Q: The target is the flagellar secretion chaperone FliS from Spirochaetota: MEGYQSYKEVDIETASGLKLVVMLYQGAIRFLGMAKEAIRDKKLDLAHNNLLKAQDIVLELISSLNFEAGEIAQNLYSLYMYMNRRLIEANVAKDTTIIDEVTKLLNTLKEAWETLLAQQRGDVRDEQKNLNLLG

The starting design is a 92-residue minibinder: NKRMKEVVKKYSKKLIKAHKKFKKTLPEKDRKIMHVFIALAKAGRVIKDAELIISQLEKLIREIKKMPDSEEKKEALKVLKEYKKEMEKVAQ

The two are predicted to dock like this:
């Protein structure tokens, strides 16, 4: 049994699973925006805390990946790890341009999930199976 | 690195175009996967780590090789392999 639990399994073949992923992206982007504001206002403890919250969301995305779904889960894993490394660097340097880069990465991927979500709103009679990209 | 940005800009454009054409030849399941691959290609424009880009391209090549054969597949793989080769030169 794992030492911690995240969401059990997010299935990108269903609207509810995709909606959860989009909400996680939205939350991370919101925390990154708040960290930028805090840096501009020289409220560095607040910036630190908001960066950590964004990193926690990216870790949640990592923990939900299903690596049996093929190479694409590995691509996402590597990209999420890169995002968190860059956010650590942003926090050390208090560098909002790095925060902007990670925000752009998140928005780019979020657009793909939103497109899939819009397609999933059609009639899904049986289903199921899932790609299991997010486990 | 200016050389890296030039390679990324050139090949991201070619990759996105080739993969959109390839996507249209695929069954619905593979088309959904290709939406994510196209997003990963767009993300390459932001990534500032040549080794990460090379690793991403290797994984994309492996996954695309599993998909149904077509002329569009051959072109997408050609673009991926060229992009990877140019990024390897940048990483040296």
């Amino acid at each position: 049994m794992e030492g911690y639990q995240s969401y059990k399994e997010v299935d990108i073949e269903t609207a509810s699973g995709l909606k959860l992923v989009v909400m996680l992206y939205q939350g991370a982007i919101r925390f990154l925006g708040m960290a930028k504001e805090a840096i501009r206002d020289k409220k560095l403890d607040l910036a630190h805390n908001n960066l950590l919250k964004a990193q926690d969301i990216v870790l949640e995305l990592i923990s939900s990946l299903n690596f049996e779904a093929g190479e694409i889960a590995q691509n996402l894993y590597s990209l999420y790890m890169y995002m968190n490394r860059r956010l650590i660097e942003a926090n050390v340097a208090k560098d909002t341009t790095i925060i902007d880069e990670v925000t752009k990465l998140l928005n780019t991927l979020k657009e793909a999930w939103e497109t899939l979500l819009a397609q999933q709103r059609g009639d899904v009679r049986d289903e199921q199976k899932n790609l299991n990209l997010l486990g | 690195n200016k050389r890296m940005k030039e390679v990324v800009k050139k090949y991201s454009k070619k990759l996105i175009k080739a993969h959109k054409k390839f996507k249209k030849t695929l069954p619905e399941k593979d088309r959904k996967i290709m939406h994510v691959f196209i997003a990963l290609a767009k993300a390459g424009r932001v990534i500032k780590d040549a080794e990460l880009i090379i690793s991403q391209l290797e994984k994309l090549i492996r996954e695309i090789k599993k998909m149904p054969d077509s002329e569009e597949k051959k072109e997408a793989l050609k673009v991926l392999k060229e992009y990877k080769k140019e990024m390897e030169k940048v990483a040296q």

How does it sit on the target?

A: Binder helix 2 lies against target I72 and the stretch from E101 to Q119. The following loop meets target Y82 and R85, and helix 3 runs past target S78, N75 and E71. The structures and all effects on binding are computed, judged from a prediction of the interface rather than measured.

Q: In the first round, does the binder substitution F37Y improve the fit?

A: Yes, predicted binding improves. Tyrosine keeps phenylalanine's contact with target I72 and adds hydrogen bonds to that residue's backbone and to target N75. A hydroxyl may suit this partly polar spot. F37Y joins the parent sequence, the best design so far.

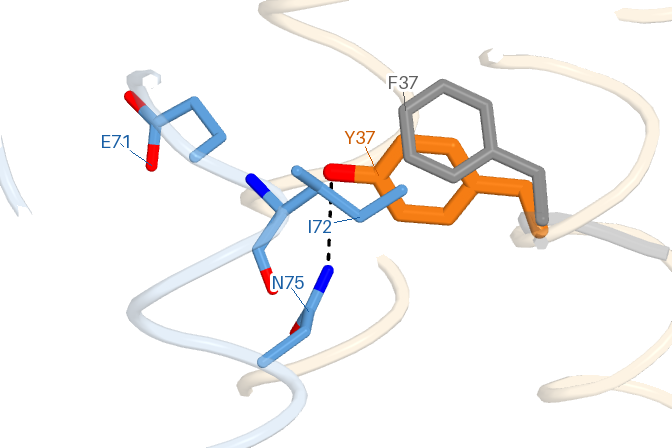
F37Y near target E71, I72 and N75, with the old side chain gray, the new one orange and target residues blue. Dashes in these pictures mark polar contacts in a single prediction; only those that persist from model to model count as bonds in the text.

Q: With A43L, would the binder hold on more firmly?

A: No, far less firmly, by prediction. Alanine rests against target T108, whereas the leucine variant cannot be placed reliably. There is probably no room for the larger side chain.

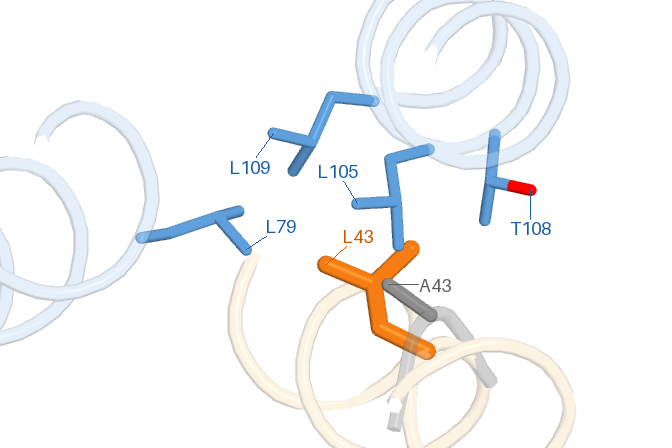
A43L near target L79, L105, T108 and L109.

Q: Tighter or looser binding after Q56V?

A: Much looser, as modelled. Both residues touch target N75, but binder Y37 loses its hydrogen bond to target I72, and binder H35 trades target A112 for Q119. Short, nonpolar valine may be a poor neighbour for asparagine.

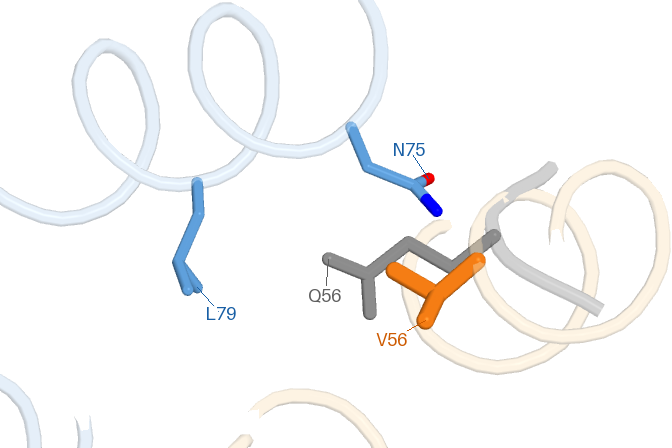
Q56V beside target N75 and L79.

Q: Does V36D weaken or strengthen the association?

A: It is predicted to weaken it greatly. Valine nestles against target I72 and W113, and aspartate leaves no dependable binding arrangement. Burying a charge against those hydrophobic residues is likely costly.

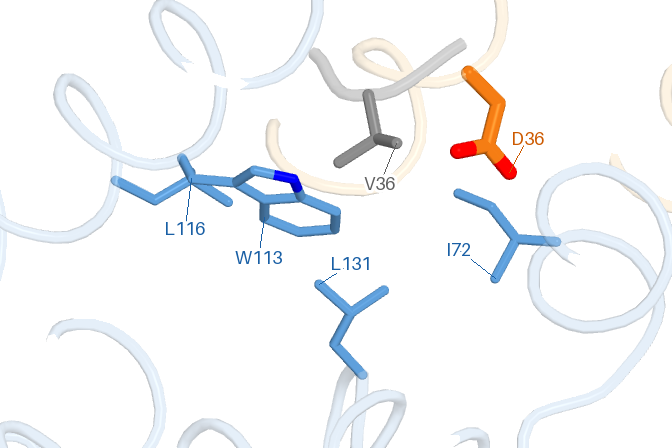
V36D laid onto the earlier design's pose, near target I72, W113, L116 and L131.

Q: If L52P were the only difference from the parent sequence, would binding stay the same?

A: No, computed binding drops sharply. Leucine lies against target S78 and Y82, while with proline the binder's placement is uncertain. Proline lacks a backbone hydrogen-bond donor and may distort helix 3.

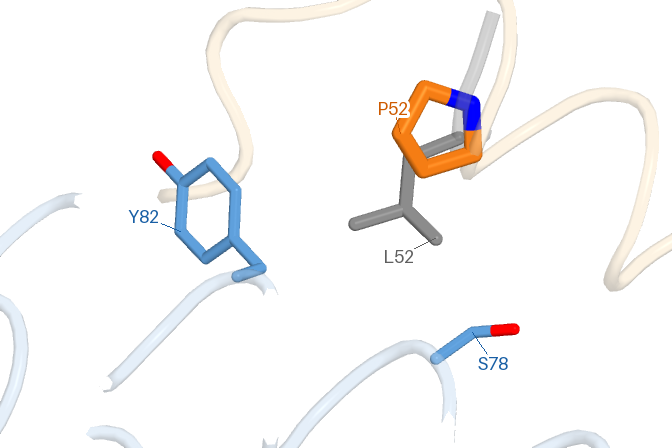
L52P beside target S78 and Y82.

Q: Does H35I improve complementarity?

A: Yes, modelled binding improves, and H35I is kept. Isoleucine gives up histidine's hydrogen bond to the backbone of target A112 but still covers target A112, T115 and L116. This patch seems to favor nonpolar packing.

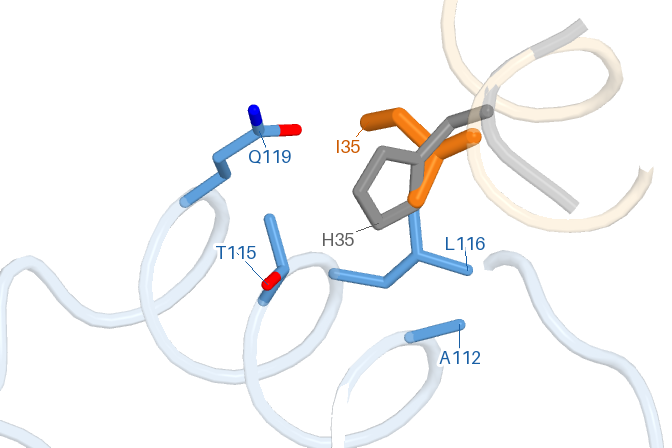
H35I near target A112, T115, L116 and Q119.

Q: Would I47F give a firmer hold?

A: No, the expected hold is far weaker. Isoleucine fits against target L79 and Y82, but phenylalanine yields no convincing complex. Although also hydrophobic, its rigid ring may be too bulky.

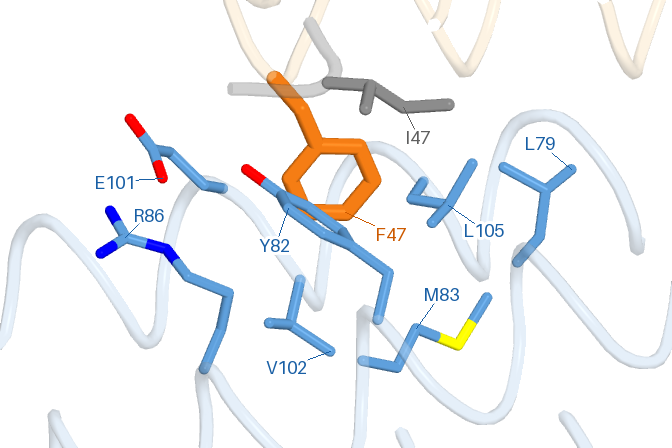
I47F among target residues including L79, Y82 and L105.

Q: Is binding tighter or looser with K32V?

A: Much looser in the prediction. Valine touches target L116 as lysine does, while binder Y37 loses its hydrogen bond to target N75. These small differences do not explain so large a drop.

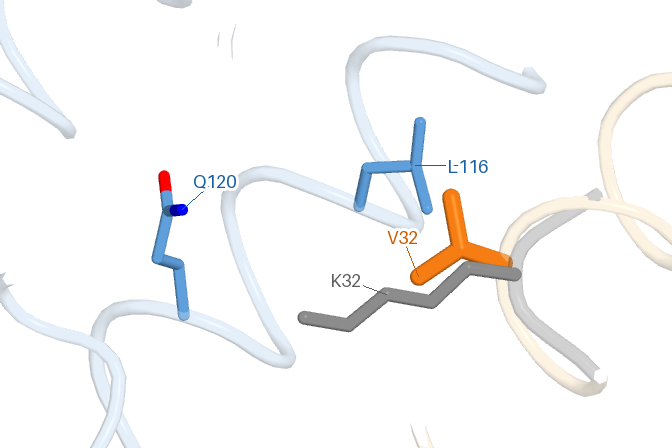
K32V beside target L116 and Q120.

Q: Does I35K strengthen the association or weaken it?

A: It weakens the computed association. Lysine keeps target T115 and hydrogen-bonds to Q119, but leaves A112 and L116. Binder L40 and V46 also lose touch with target N75 and E101, respectively. Again, nonpolar coverage appears to matter more here than a hydrogen bond.

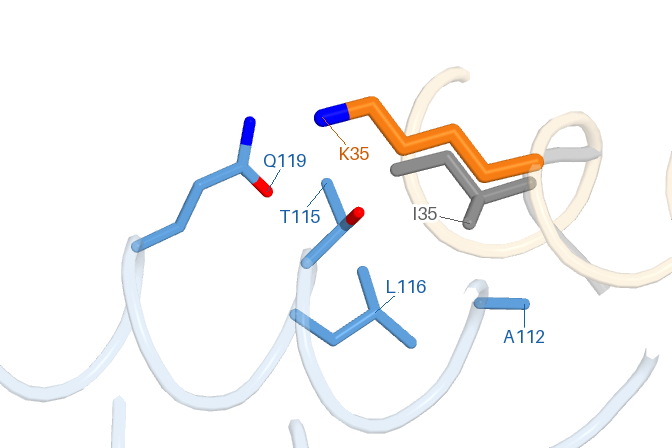
I35K near target A112, T115, L116 and Q119.

Q: Would D49I alone leave binding unchanged?

A: No, predicted binding falls steeply. Aspartate touches target Y82 and forms a salt bridge with target R85, whereas the isoleucine variant has no trustworthy placement. Losing the charge pair is a plausible cause.

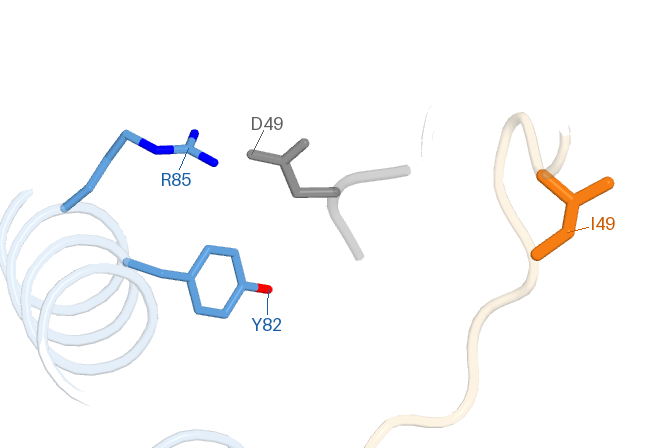
D49I laid onto the earlier design's pose, beside target Y82 and R85.

Q: Does E63K make a better match with the target?

A: No, modelled binding is far worse. Glutamate rests on target E71, which lysine only grazes, and binder Y37 loses its hydrogen bond to target N75. Charge alone would favor lysine, so the lost packing may matter more.

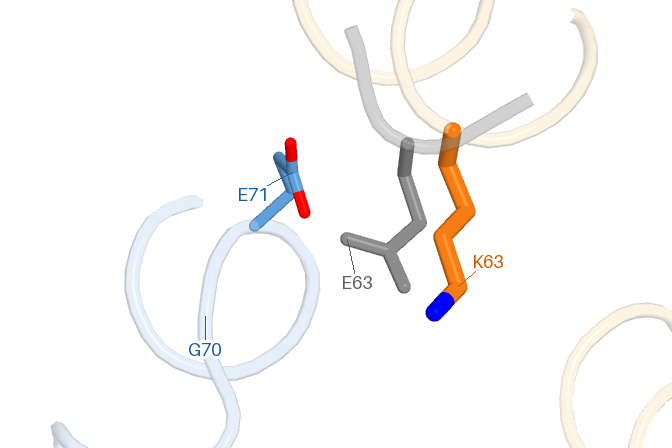
E63K beside target G70 and E71.

Q: Would the binder grip more firmly with R62T?

A: No, about as firmly as before, by prediction, so R62 stays. Its salt bridge with target E71 becomes a simple contact, and target N75 hydrogen-bonds to binder Q56 instead of Y37. This bridge appears dispensable.

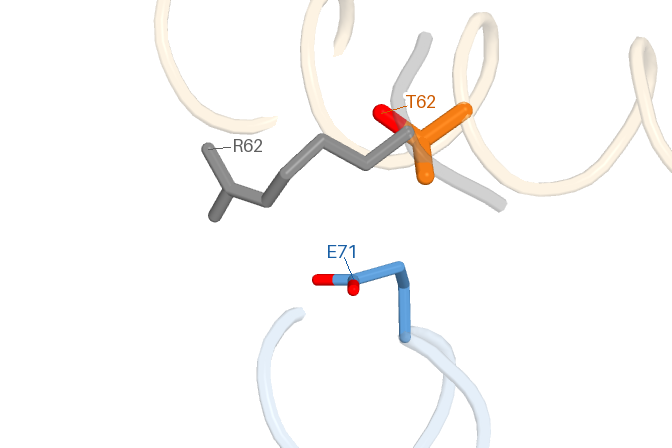
R62T beside target E71.

Q: Tighter or looser after K48P?

A: Far looser, as computed. Lysine forms a salt bridge with target E101 and a backbone hydrogen bond to target Y82, despite the like charge of target R86 nearby. Proline merely touches E101, and binder K42 and D49 lose their packing on target T108 and Y82. The lost bonds probably help seat the loop.

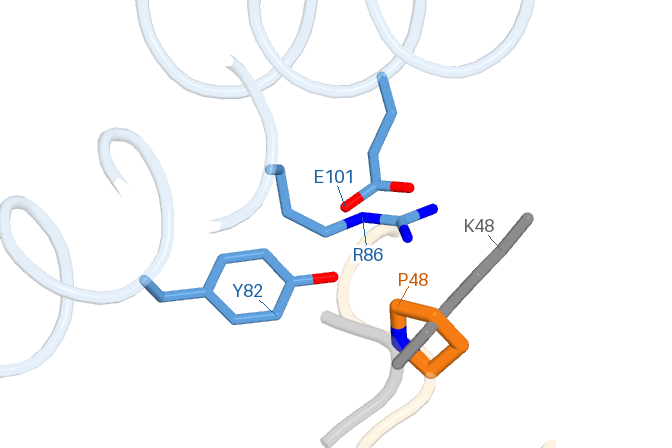
K48P near target Y82, R86 and E101.

Q: Does Y37T weaken or strengthen the association?

A: Neither, in the prediction, and Y37 stays. Threonine only brushes target I72 and lacks tyrosine's hydrogen bonds to target I72 and N75. Those bonds therefore seem inessential, and the contacts do not fully explain the gain from F37Y.

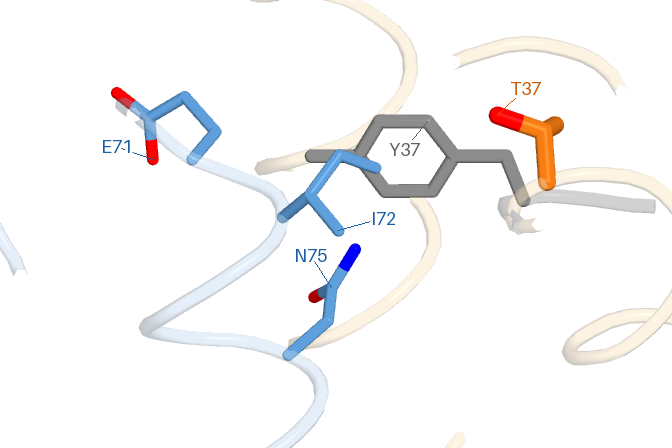
Y37T near target E71, I72 and N75.

Q: With L40V as the only substitution, would binding remain the same?

A: No, it is expected to decrease. Leucine spans target N75 and L109, while valine touches target L79 instead. The shorter side chain apparently cannot bridge the two target helices.

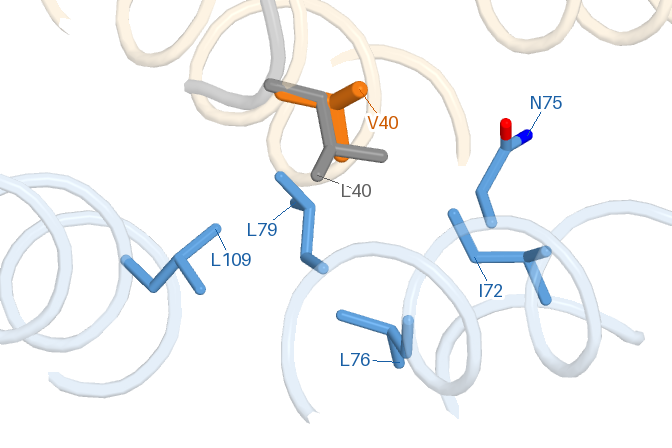
L40V among target I72, N75, L76, L79 and L109.

Q: Does K42T improve the fit?

A: No, predicted binding worsens greatly. Lysine lies along target T108, which threonine scarcely reaches. The binder shifts, with its V46 and K48 losing their packing on target E101, and its K59 on target E71. Lysine's length may help hold the alignment.

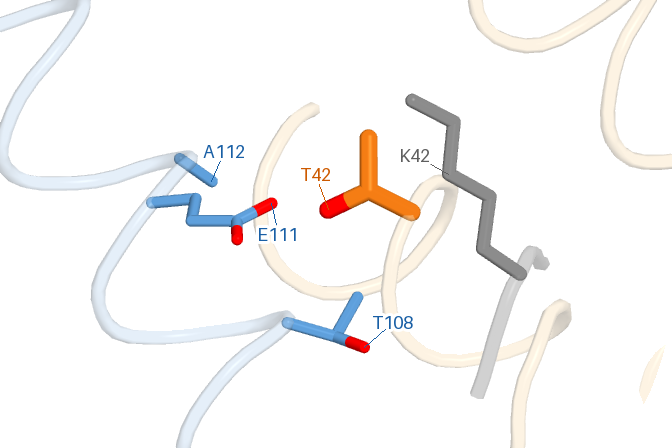
K42T near target T108, E111 and A112.

Q: Would L60M make the binder hold more firmly?

A: Yes, more firmly as modelled, and it enters the parent sequence. Both side chains only skim target N75. Binder Q56 gains hydrogen bonds to that residue, while binder Y37 loses its bonds to target I72 and N75. The benefit may be indirect.

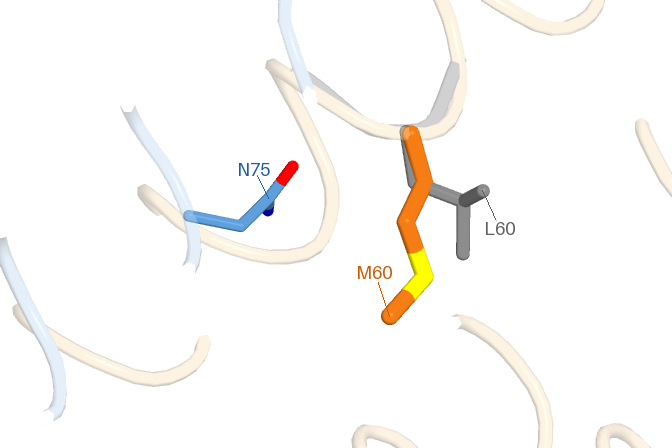
L60M beside target N75.

Q: Is binding tighter or looser after E28D?

A: Neither, really, by prediction, so E28 stays. Glutamate sits near the like charge of target D123, and aspartate makes no consistent target contact. Any repulsion there seems minor.

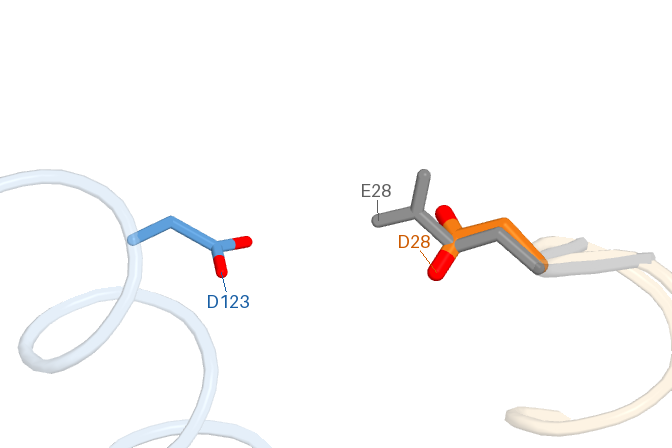
E28D with target D123.

Q: Does A39S strengthen or weaken the association?

A: The computed association is about the same, so A39 stays. Serine keeps alanine's contacts with target T108 and L109 and hydrogen-bonds to the T108 backbone. Binder K42 gains a salt bridge with target E111, and binder E63 a hydrogen bond to the backbone of target E71. The cost of stripping water from polar groups may offset these additions.

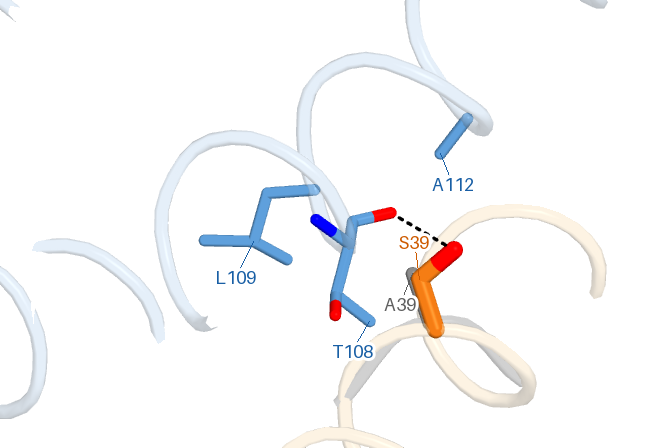
A39S near target T108, L109 and A112.

Q: Which design comes out best overall?

A: The one carrying F37Y, H35I and L60M, which has a confidently modelled interface and is predicted to bind far better than the start: NKRMKEVVKKYSKKLIKAHKKFKKTLPEKDRKIMIVYIALAKAGRVIKDAELIISQLEKMIREIKKMPDSEEKKEALKVLKEYKKEMEKVAQ

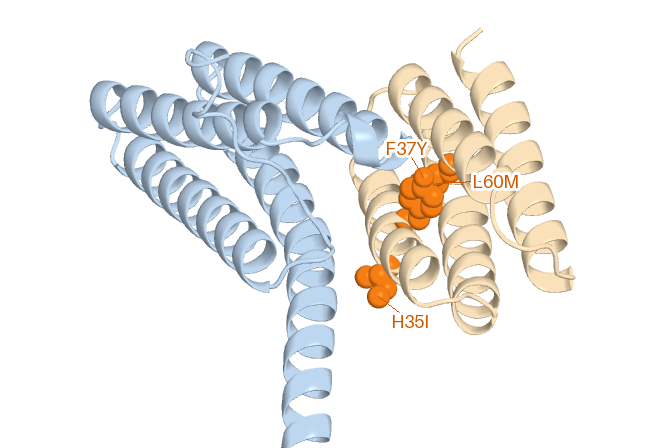
The final complex, with the target pale blue, the binder pale orange and side chains that differ from the start as orange spheres.

Q: What does this target want from a binder?

A: The predictions favor a hydrophobic face of well-matched sizes: binder I35 on target A112, T115 and L116, V36 on target I72 and W113, L40 reaching target L109, and I47 and L52 around target Y82. Small residues suit binder positions 39 and 43.

Around that face, they favor binder K48 and D49 paired with target E101 and R85, Q56 beside target N75, and the long side chains of binder K32, K42, M60 and E63. Tyrosine or threonine serves at binder position 37, and positions 28 and 62 tolerate the substitutions tried.

In the binder, they argue against charge at 35 or 36, extra bulk at 43 or 47, proline at 48 or 52, and charge reversal at 63. Extra hydrogen bonds alone do not guarantee better predicted binding.